Scientist: Which surface does this minibinder cover? It has 93 residues, and its target is a universal stress protein from Enterococcus.

The target sequence is: MDLKEKEMLQLLAQYKTIMAVVDESEQSKRIVREAVLIAESNNSNLIILSFIDLTKLHYATLMASHNAVEILNEVEVRLKELICNNENMQMRKEVLVGSSKRDIVNFANENSVDLLVMRVEKRWTVKSSLIGLSESYVSKNSNCNILVIK

The starting binder is: SGPRLVAMYGGITLSVRKVNDGYDLAVSAKIKDPKKLRPVLDKVKKDWMKELGLELVKDTDDKVTLKIPIDESDPNIFSKGLEIIIDNIEKAQ

This is the structural model for those sequences.
């Protein structure tokens, strides 16, 4: 078995559940594209998770926006745009509202996610403990692999 | 079906999904430490039923499900539900 075949087998190996974490960033289309390609190759369950960070939304603003209908409608439109070329694929769509990106890892663990496809913030701030999801945090707190989209 | 909106706090999950022409509101808890989490979940259930007018549909050892009428959703119900979870989790700490 040559090295390229071994690398392909490692990429395709045994990912039963894949989760793509998307947001409003430009990378989200690529995140979905990569996750779909891997899920098709592995015949995996695919979860598309849109994360809403409460630390980016003032708590009073969330309360003033006042209903899940508006949040669900806005996210549904964005998800349709992200997945438009892959509408035939079975995808589980989730919107997670959380106080910390650690909730993404907790959600992944509860759903037995094997591969997490996401981008990572390059900028770090002193107050980022509520946002503190990093490759090292995921590695320490879950068994899932990470594919980082830059 | 469309996306599900999920909020997770302290081992308790509140979710809403648009179905047909209405909404399903559900709460669930994965009870890993029932001595600590179950009393908090019971208080959240009581507060939800009292404050939001919801009825309990299913309550098992590791999951609680509340449902609302599809036609009569309070537009603030998700925010009120999340606030109740946060308040009770913080009181228990």
């Amino acid at each position: 078995m040559d090295l390229k075949e071994k690398e392909m087998l490692q990429l395709l190996a045994q990912y039963k559940t894949i989760m793509a974490v998307v947001d409003e960033s430009e990378q989200s289309k690529r995140i979905v594209r990569e996750a779909v390609l891997i899920a098709e190759s592995n015949n995996s369950n695919l979860i598309i998770l849109s994360f809403i960070d409460l630390t980016k939304l003032h708590y009073a603003t969330l309360m003033a926006s006042h209903n899940a209908v508006e949040i669900l409608n806005e996210v549904e439109v964005r998800l349709k745009e992200l997945i438009c070329n892959n509408e035939n694929m079975q995808m589980r769509k989730e919107v997670l509202v959380g106080s910390s990106k650690r909730d993404i890892v907790n959600f992944a663990n509860e759903n037995s996610v094997d591969l997490l496809v996401m981008r990572v913030e390059k900028r770090w701030t002193v107050k980022s403990s509520l946002i503190g999801l990093s490759e090292s945090y995921v590695s320490k707190n879950s068994n899932c692999n990470i594919l980082v989209i830059k | 079906s469309g996306p599900r909106l999920v909020a997770m706090y302290g081992g308790i999950t509140l979710s809403v999904r648009k179905v047909n022409d209405g909404y399903d509101l559900a709460v669930s808890a994965k009870i890993k430490d029932p001595k600590k989490l179950r009393p908090v979940l019971d208080k959240v259930k009581k507060d939800w039923m009292k404050e939001l007018g919801l009825e309990l549909v299913k309550d098992t050892d590791d999951k609680v499900t509340l449902k609302i009428p599809i036609d009569e959703s309070d537009p603030n119900i998700f925010s009120k539900g999340l606030e109740i979870i946060i308040d009770n989790i913080e009181k228990a700490q």

Colleague: It covers an exposed strand edge and the neighbouring helices. The binder's first strand makes backbone hydrogen bonds with target K93, V95 and V97. On one face, binder L5 meets target A68, I71 and L72; on the other, binder V6 and M8 meet target L96 and F107. All structures and binding outcomes here are computed predictions, not measurements.

Scientist: Each design builds on the best so far, the reference, and is compared with it. What does V6→Y + I86→K + D87→E do to the starting binder?

Colleague: Predicted binding is stronger, and this becomes the reference. Binder Y6 keeps valine's contacts and also reaches target E94, while binder R4 loses its backbone bond to target K93 but moves away from the like-charged target R92. K86 and E87, in the binder's second helix, make no lasting contact. No single substitution can take the credit.

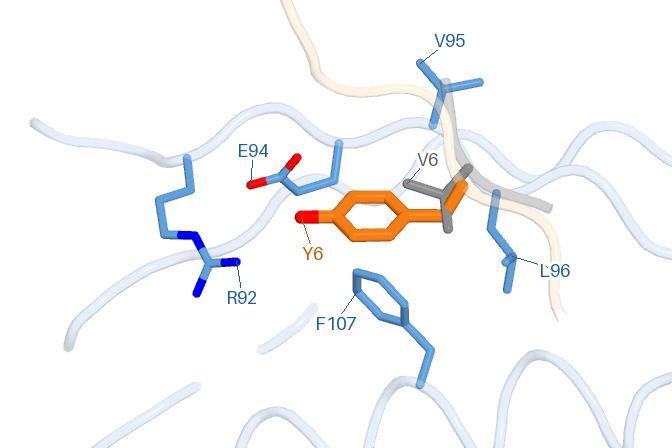
V6→Y is shown with the old side chain gray, the new one orange, and target R92, E94, V95, L96 and F107 blue. Each close-up shows one of several predicted models, with close polar atoms joined by dashes; some don't hold up in repeat predictions, and the text doesn't count them.

Scientist: What about P3→I + M8→Y + T65→I?

Colleague: The predicted effect is neutral, so the reference stays. In the loop before the binder's first strand, I3 rests against target L72, E76, K93 and E94. Binder Y8 keeps methionine's packing and adds hydrogen bonds to target E110 and the F107 backbone, while I65 lies outside the interface. The added contacts bring no evident net benefit.

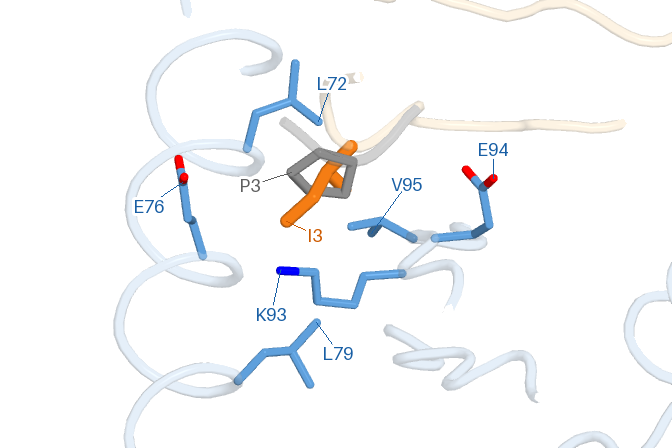
P3→I is shown among target L72, E76, L79, K93, E94 and V95.

Scientist: And P75→L + K80→L?

Colleague: Predicted binding is weaker. Binder P75, in a loop, only grazes target H66 and A68 in the reference, and K80 in the second helix has no steady partner. The variant cannot be placed reliably, so contacts don't explain the result.

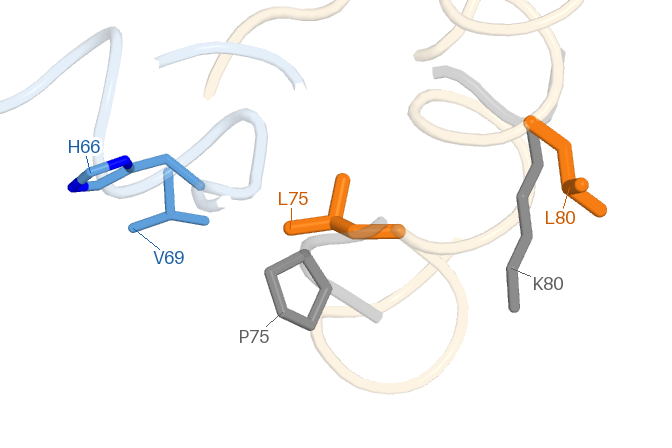
P75→L + K80→L is shown with target H66 and V69.

Scientist: How does P3→W + Y6→L fare?

Colleague: The predicted effect is strongly negative, with no dependable bound structure. In the reference, binder P3 sits against target E76, K93 and V95, and Y6 covers target E94, L96 and F107. Tryptophan may be too bulky, or leucine may suit the strand less than tyrosine or valine, but the two effects cannot be separated.

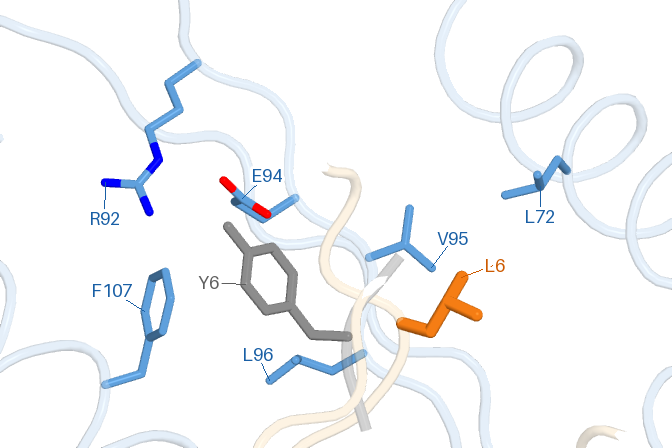
Y6→L is shown near target E94, V95, L96 and F107.

Scientist: What happens with P3→L + S79→E + L82→Q?

Colleague: Predicted binding is about the same, and the reference holds. Binder L3 keeps proline's partners and adds target L72, V75 and E94. In the binder's second helix, E79 gives up serine's contact with target H66, F78 leaves target M63, and position 82 stays off the interface. Gains and losses may cancel.

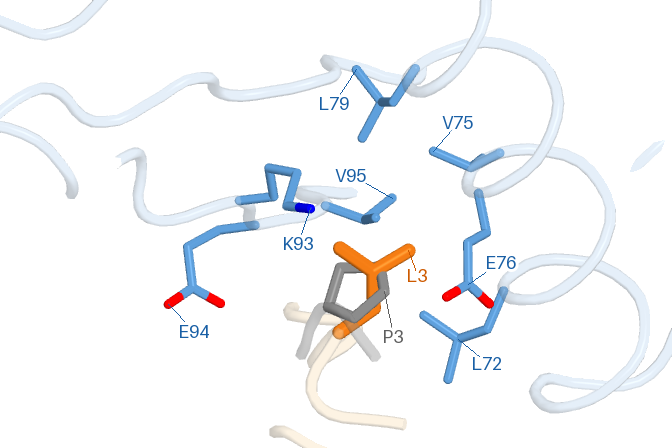
P3→L is shown with target L72, V75, E76, K93, E94 and V95.

Scientist: And R4→Y + N76→E?

Colleague: This pair has a negative predicted effect. Binder Y4 keeps the backbone pairing with target V95 and adds a backbone hydrogen bond to target E94, while binder E76, in a loop, loses asparagine's contact with target H66. Removing a positive charge beside the acidic E94 could be the cost, though that is not isolated.

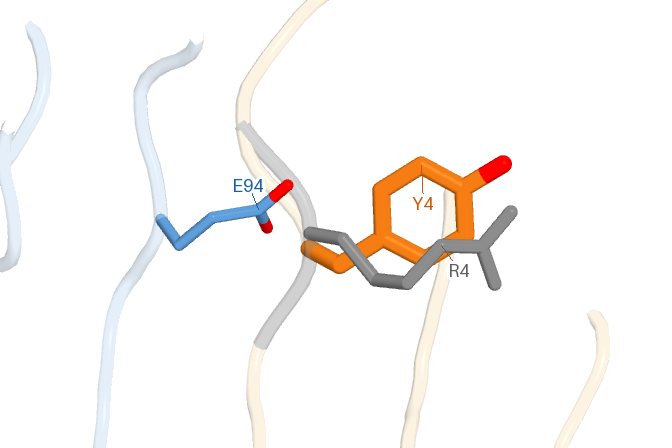
R4→Y is shown beside target E94.

Scientist: What does F78→Y + K80→L give?

Colleague: Weaker predicted binding, and an uncertain placement. Binder F78 normally lies against target M63 and A68, a nonpolar patch that may not welcome a hydroxyl. However, K80→L also appears in an earlier design with a negative predicted effect, so tyrosine need not be responsible.

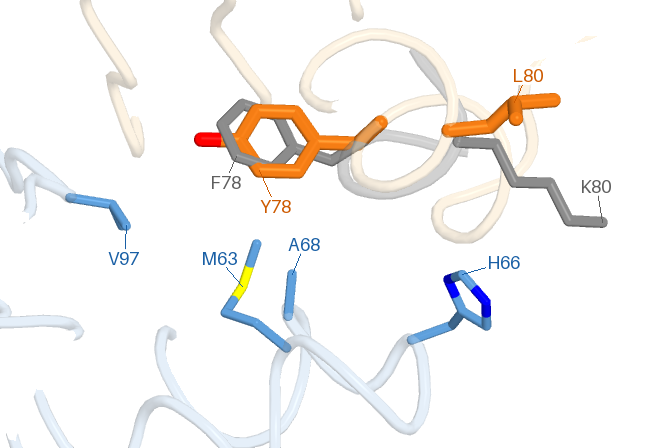
F78→Y + K80→L is shown with target M63, H66, A68 and V97.

Scientist: How about M8→V + I31→G + K80→I?

Colleague: Predicted binding is far weaker, and no trustworthy complex emerges. In the reference, binder M8 spans target L96, N106 and F107, and I31 in the third strand touches target E110. Valine may lack the reach, and glycine may loosen the sheet. Replacing the charge at binder position 80 could also contribute.

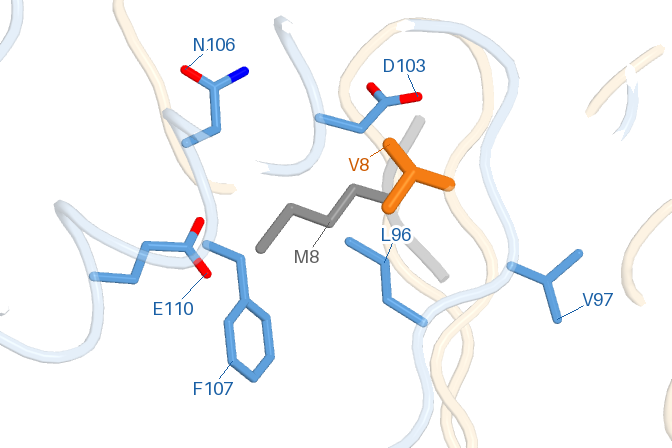
M8→V is shown among target L96, D103, N106, F107 and E110.

Scientist: And L5→M + A7→L + K80→H?

Colleague: There is essentially no change in predicted binding, so none is kept. Binder M5 holds leucine's contacts with target A68, L72, V95 and V97 and adds I71, as suits a flexible nonpolar chain. Binder L7 presses on target V97, which alanine only brushes. H80 finds no partner, and binder N76 and S79 lose target H66.

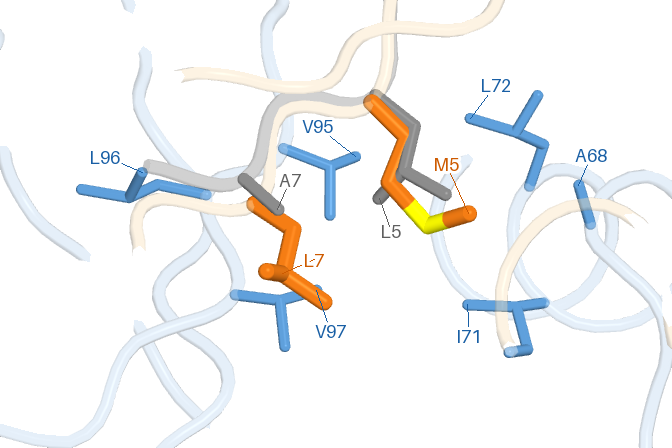
L5→M + A7→L is shown with target A68, I71, L72, V95, L96 and V97.

Scientist: What about L5→Q alone?

Colleague: It has a large negative predicted effect, leaving the binding arrangement unresolved. Binder L5 fills a hydrophobic pocket between the target's helix and strand. Since methionine appears tolerated, the likely problem is burying a polar amide without hydrogen-bond partners.

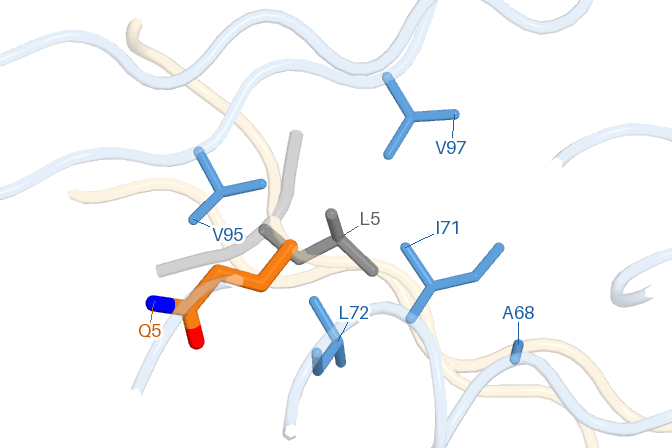
L5→Q is shown among target A68, I71, L72, V95 and V97.

Scientist: What follows from P3→S + R4→K + K80→Q?

Colleague: Much weaker predicted binding, with no reliable structure to inspect. Serine at binder position 3 offers less nonpolar surface to target E76 and K93 than proline, isoleucine or leucine. Lysine keeps the charge of binder R4 but changes its shape, and Q80 removes a charge away from the contacts. Any of these could matter.

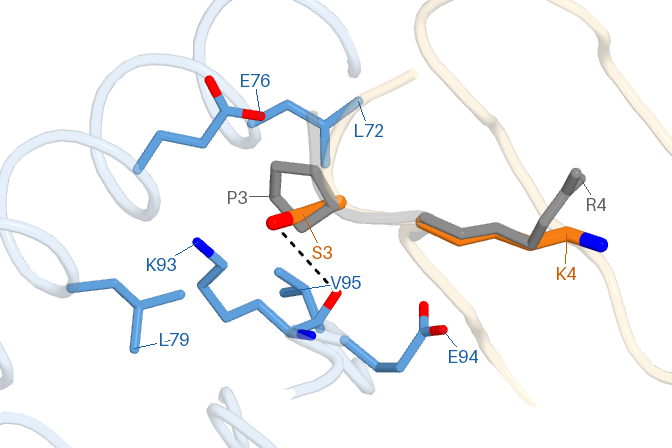
P3→S + R4→K is shown with target L72, E76, K93, E94 and V95.

Scientist: And Y6→V + N76→D?

Colleague: The predicted effect is positive, making this the new reference. Binder V6 loses target E94 but keeps the strand pairing and the packing on L96 and F107. Binder R4 regains its backbone bond to target K93, P3 regains target L72, and D76 loses target H66. Valine may let the strand sit better, so the first design's gain need not come from tyrosine, but aspartate's share is unknown.

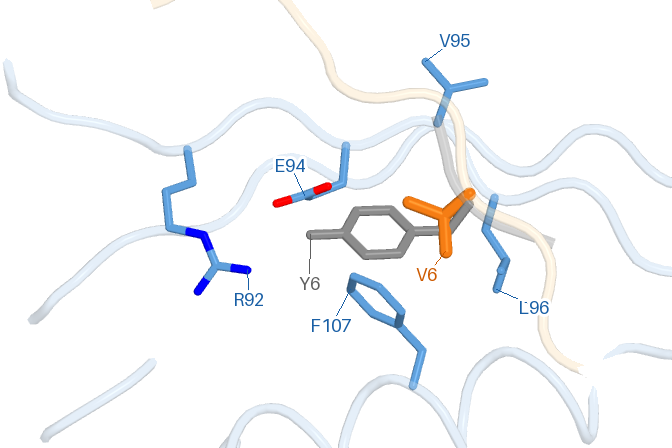
Y6→V is shown with target R92, E94, V95, L96 and F107.

Scientist: What does Y23→K do?

Colleague: Predicted binding becomes far stronger, and the substitution is carried forward. Y23, in the binder's third strand, leans on target V69, whereas K23 has no stable contact. Elsewhere, binder L5 gains target I71, and binder K18 gains a hydrogen bond to target N73 and a salt bridge with target E76. The benefit seems indirect: removing the ring may let the binder settle against that helix.

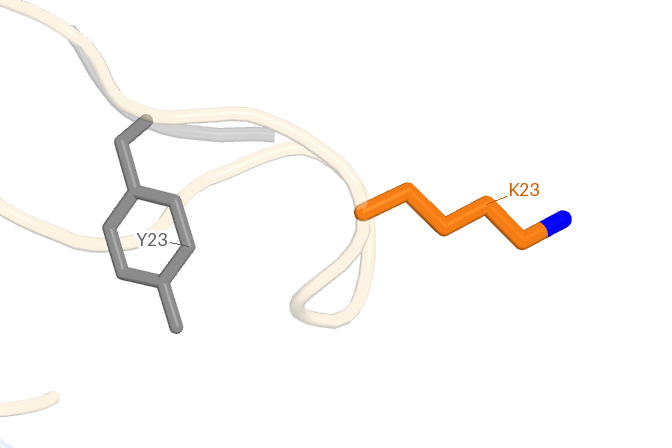
Y23→K is shown with the old binder overlaid on the new pose and no target residue near enough to draw.

Scientist: And P75→A?

Colleague: Predicted binding holds level, and the reference stays. Both residues only skim target N67 and A68, which suggests that this binder loop does not need proline's ring.

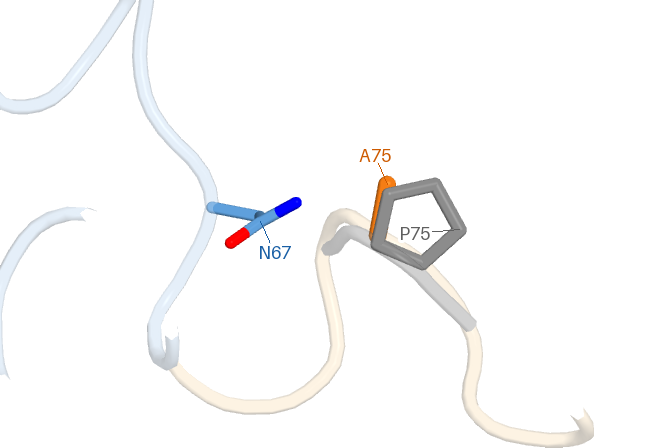
P75→A is shown beside target N67.

Scientist: What about K18→Q?

Colleague: Its predicted effect is neutral, so lysine remains. Q18, in the binder's second strand, loses the bonds to target N73 and E76 and only grazes target V69, L72 and N73. Those bonds therefore seem unlikely to explain the gain from Y23→K.

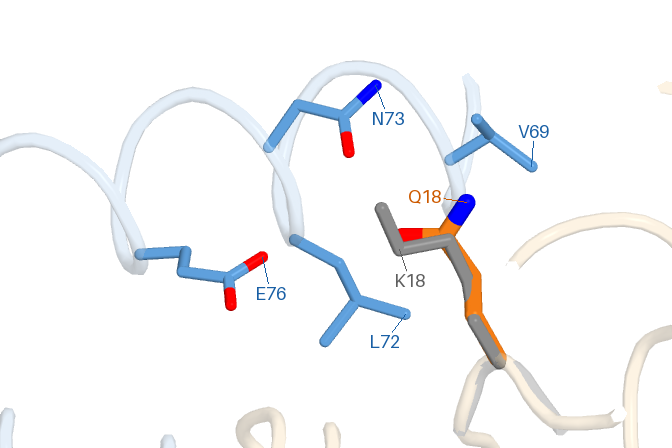
K18→Q is shown with target V69, L72, N73 and E76.

Scientist: Which design is best overall?

Colleague: The one carrying Y23→K + N76→D + I86→K + D87→E, with far stronger predicted binding than the start.

Its sequence is: SGPRLVAMYGGITLSVRKVNDGKDLAVSAKIKDPKKLRPVLDKVKKDWMKELGLELVKDTDDKVTLKIPIDESDPDIFSKGLEIIKENIEKAQ

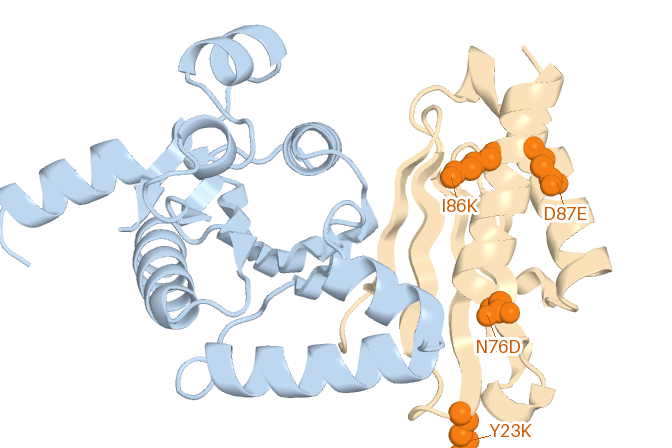
The final complex shows the target in pale blue and the binder in pale orange, with side chains that differ from the start as orange spheres.

Scientist: So what does this target want from a binder?

Colleague: The predictions favor a strand whose backbone, at binder positions 4 and 6, pairs with target K93, V95 and V97, with nonpolar side chains on both faces. Binder position 5 wants leucine or methionine, while V6 and M8 suit target L96 and F107. At binder position 23, lysine is clearly preferred to tyrosine. More tentatively, the predictions favor proline or a medium aliphatic residue at binder position 3, R4 beside target E94, and F78 against target M63.

They argue most directly against burying a polar group at binder position 5. Combined substitutions also caution against tryptophan or serine at 3, leucine at 6, valine at 8, glycine at 31, and leucine or isoleucine at 80. Extra contacts alone do not ensure stronger predicted binding.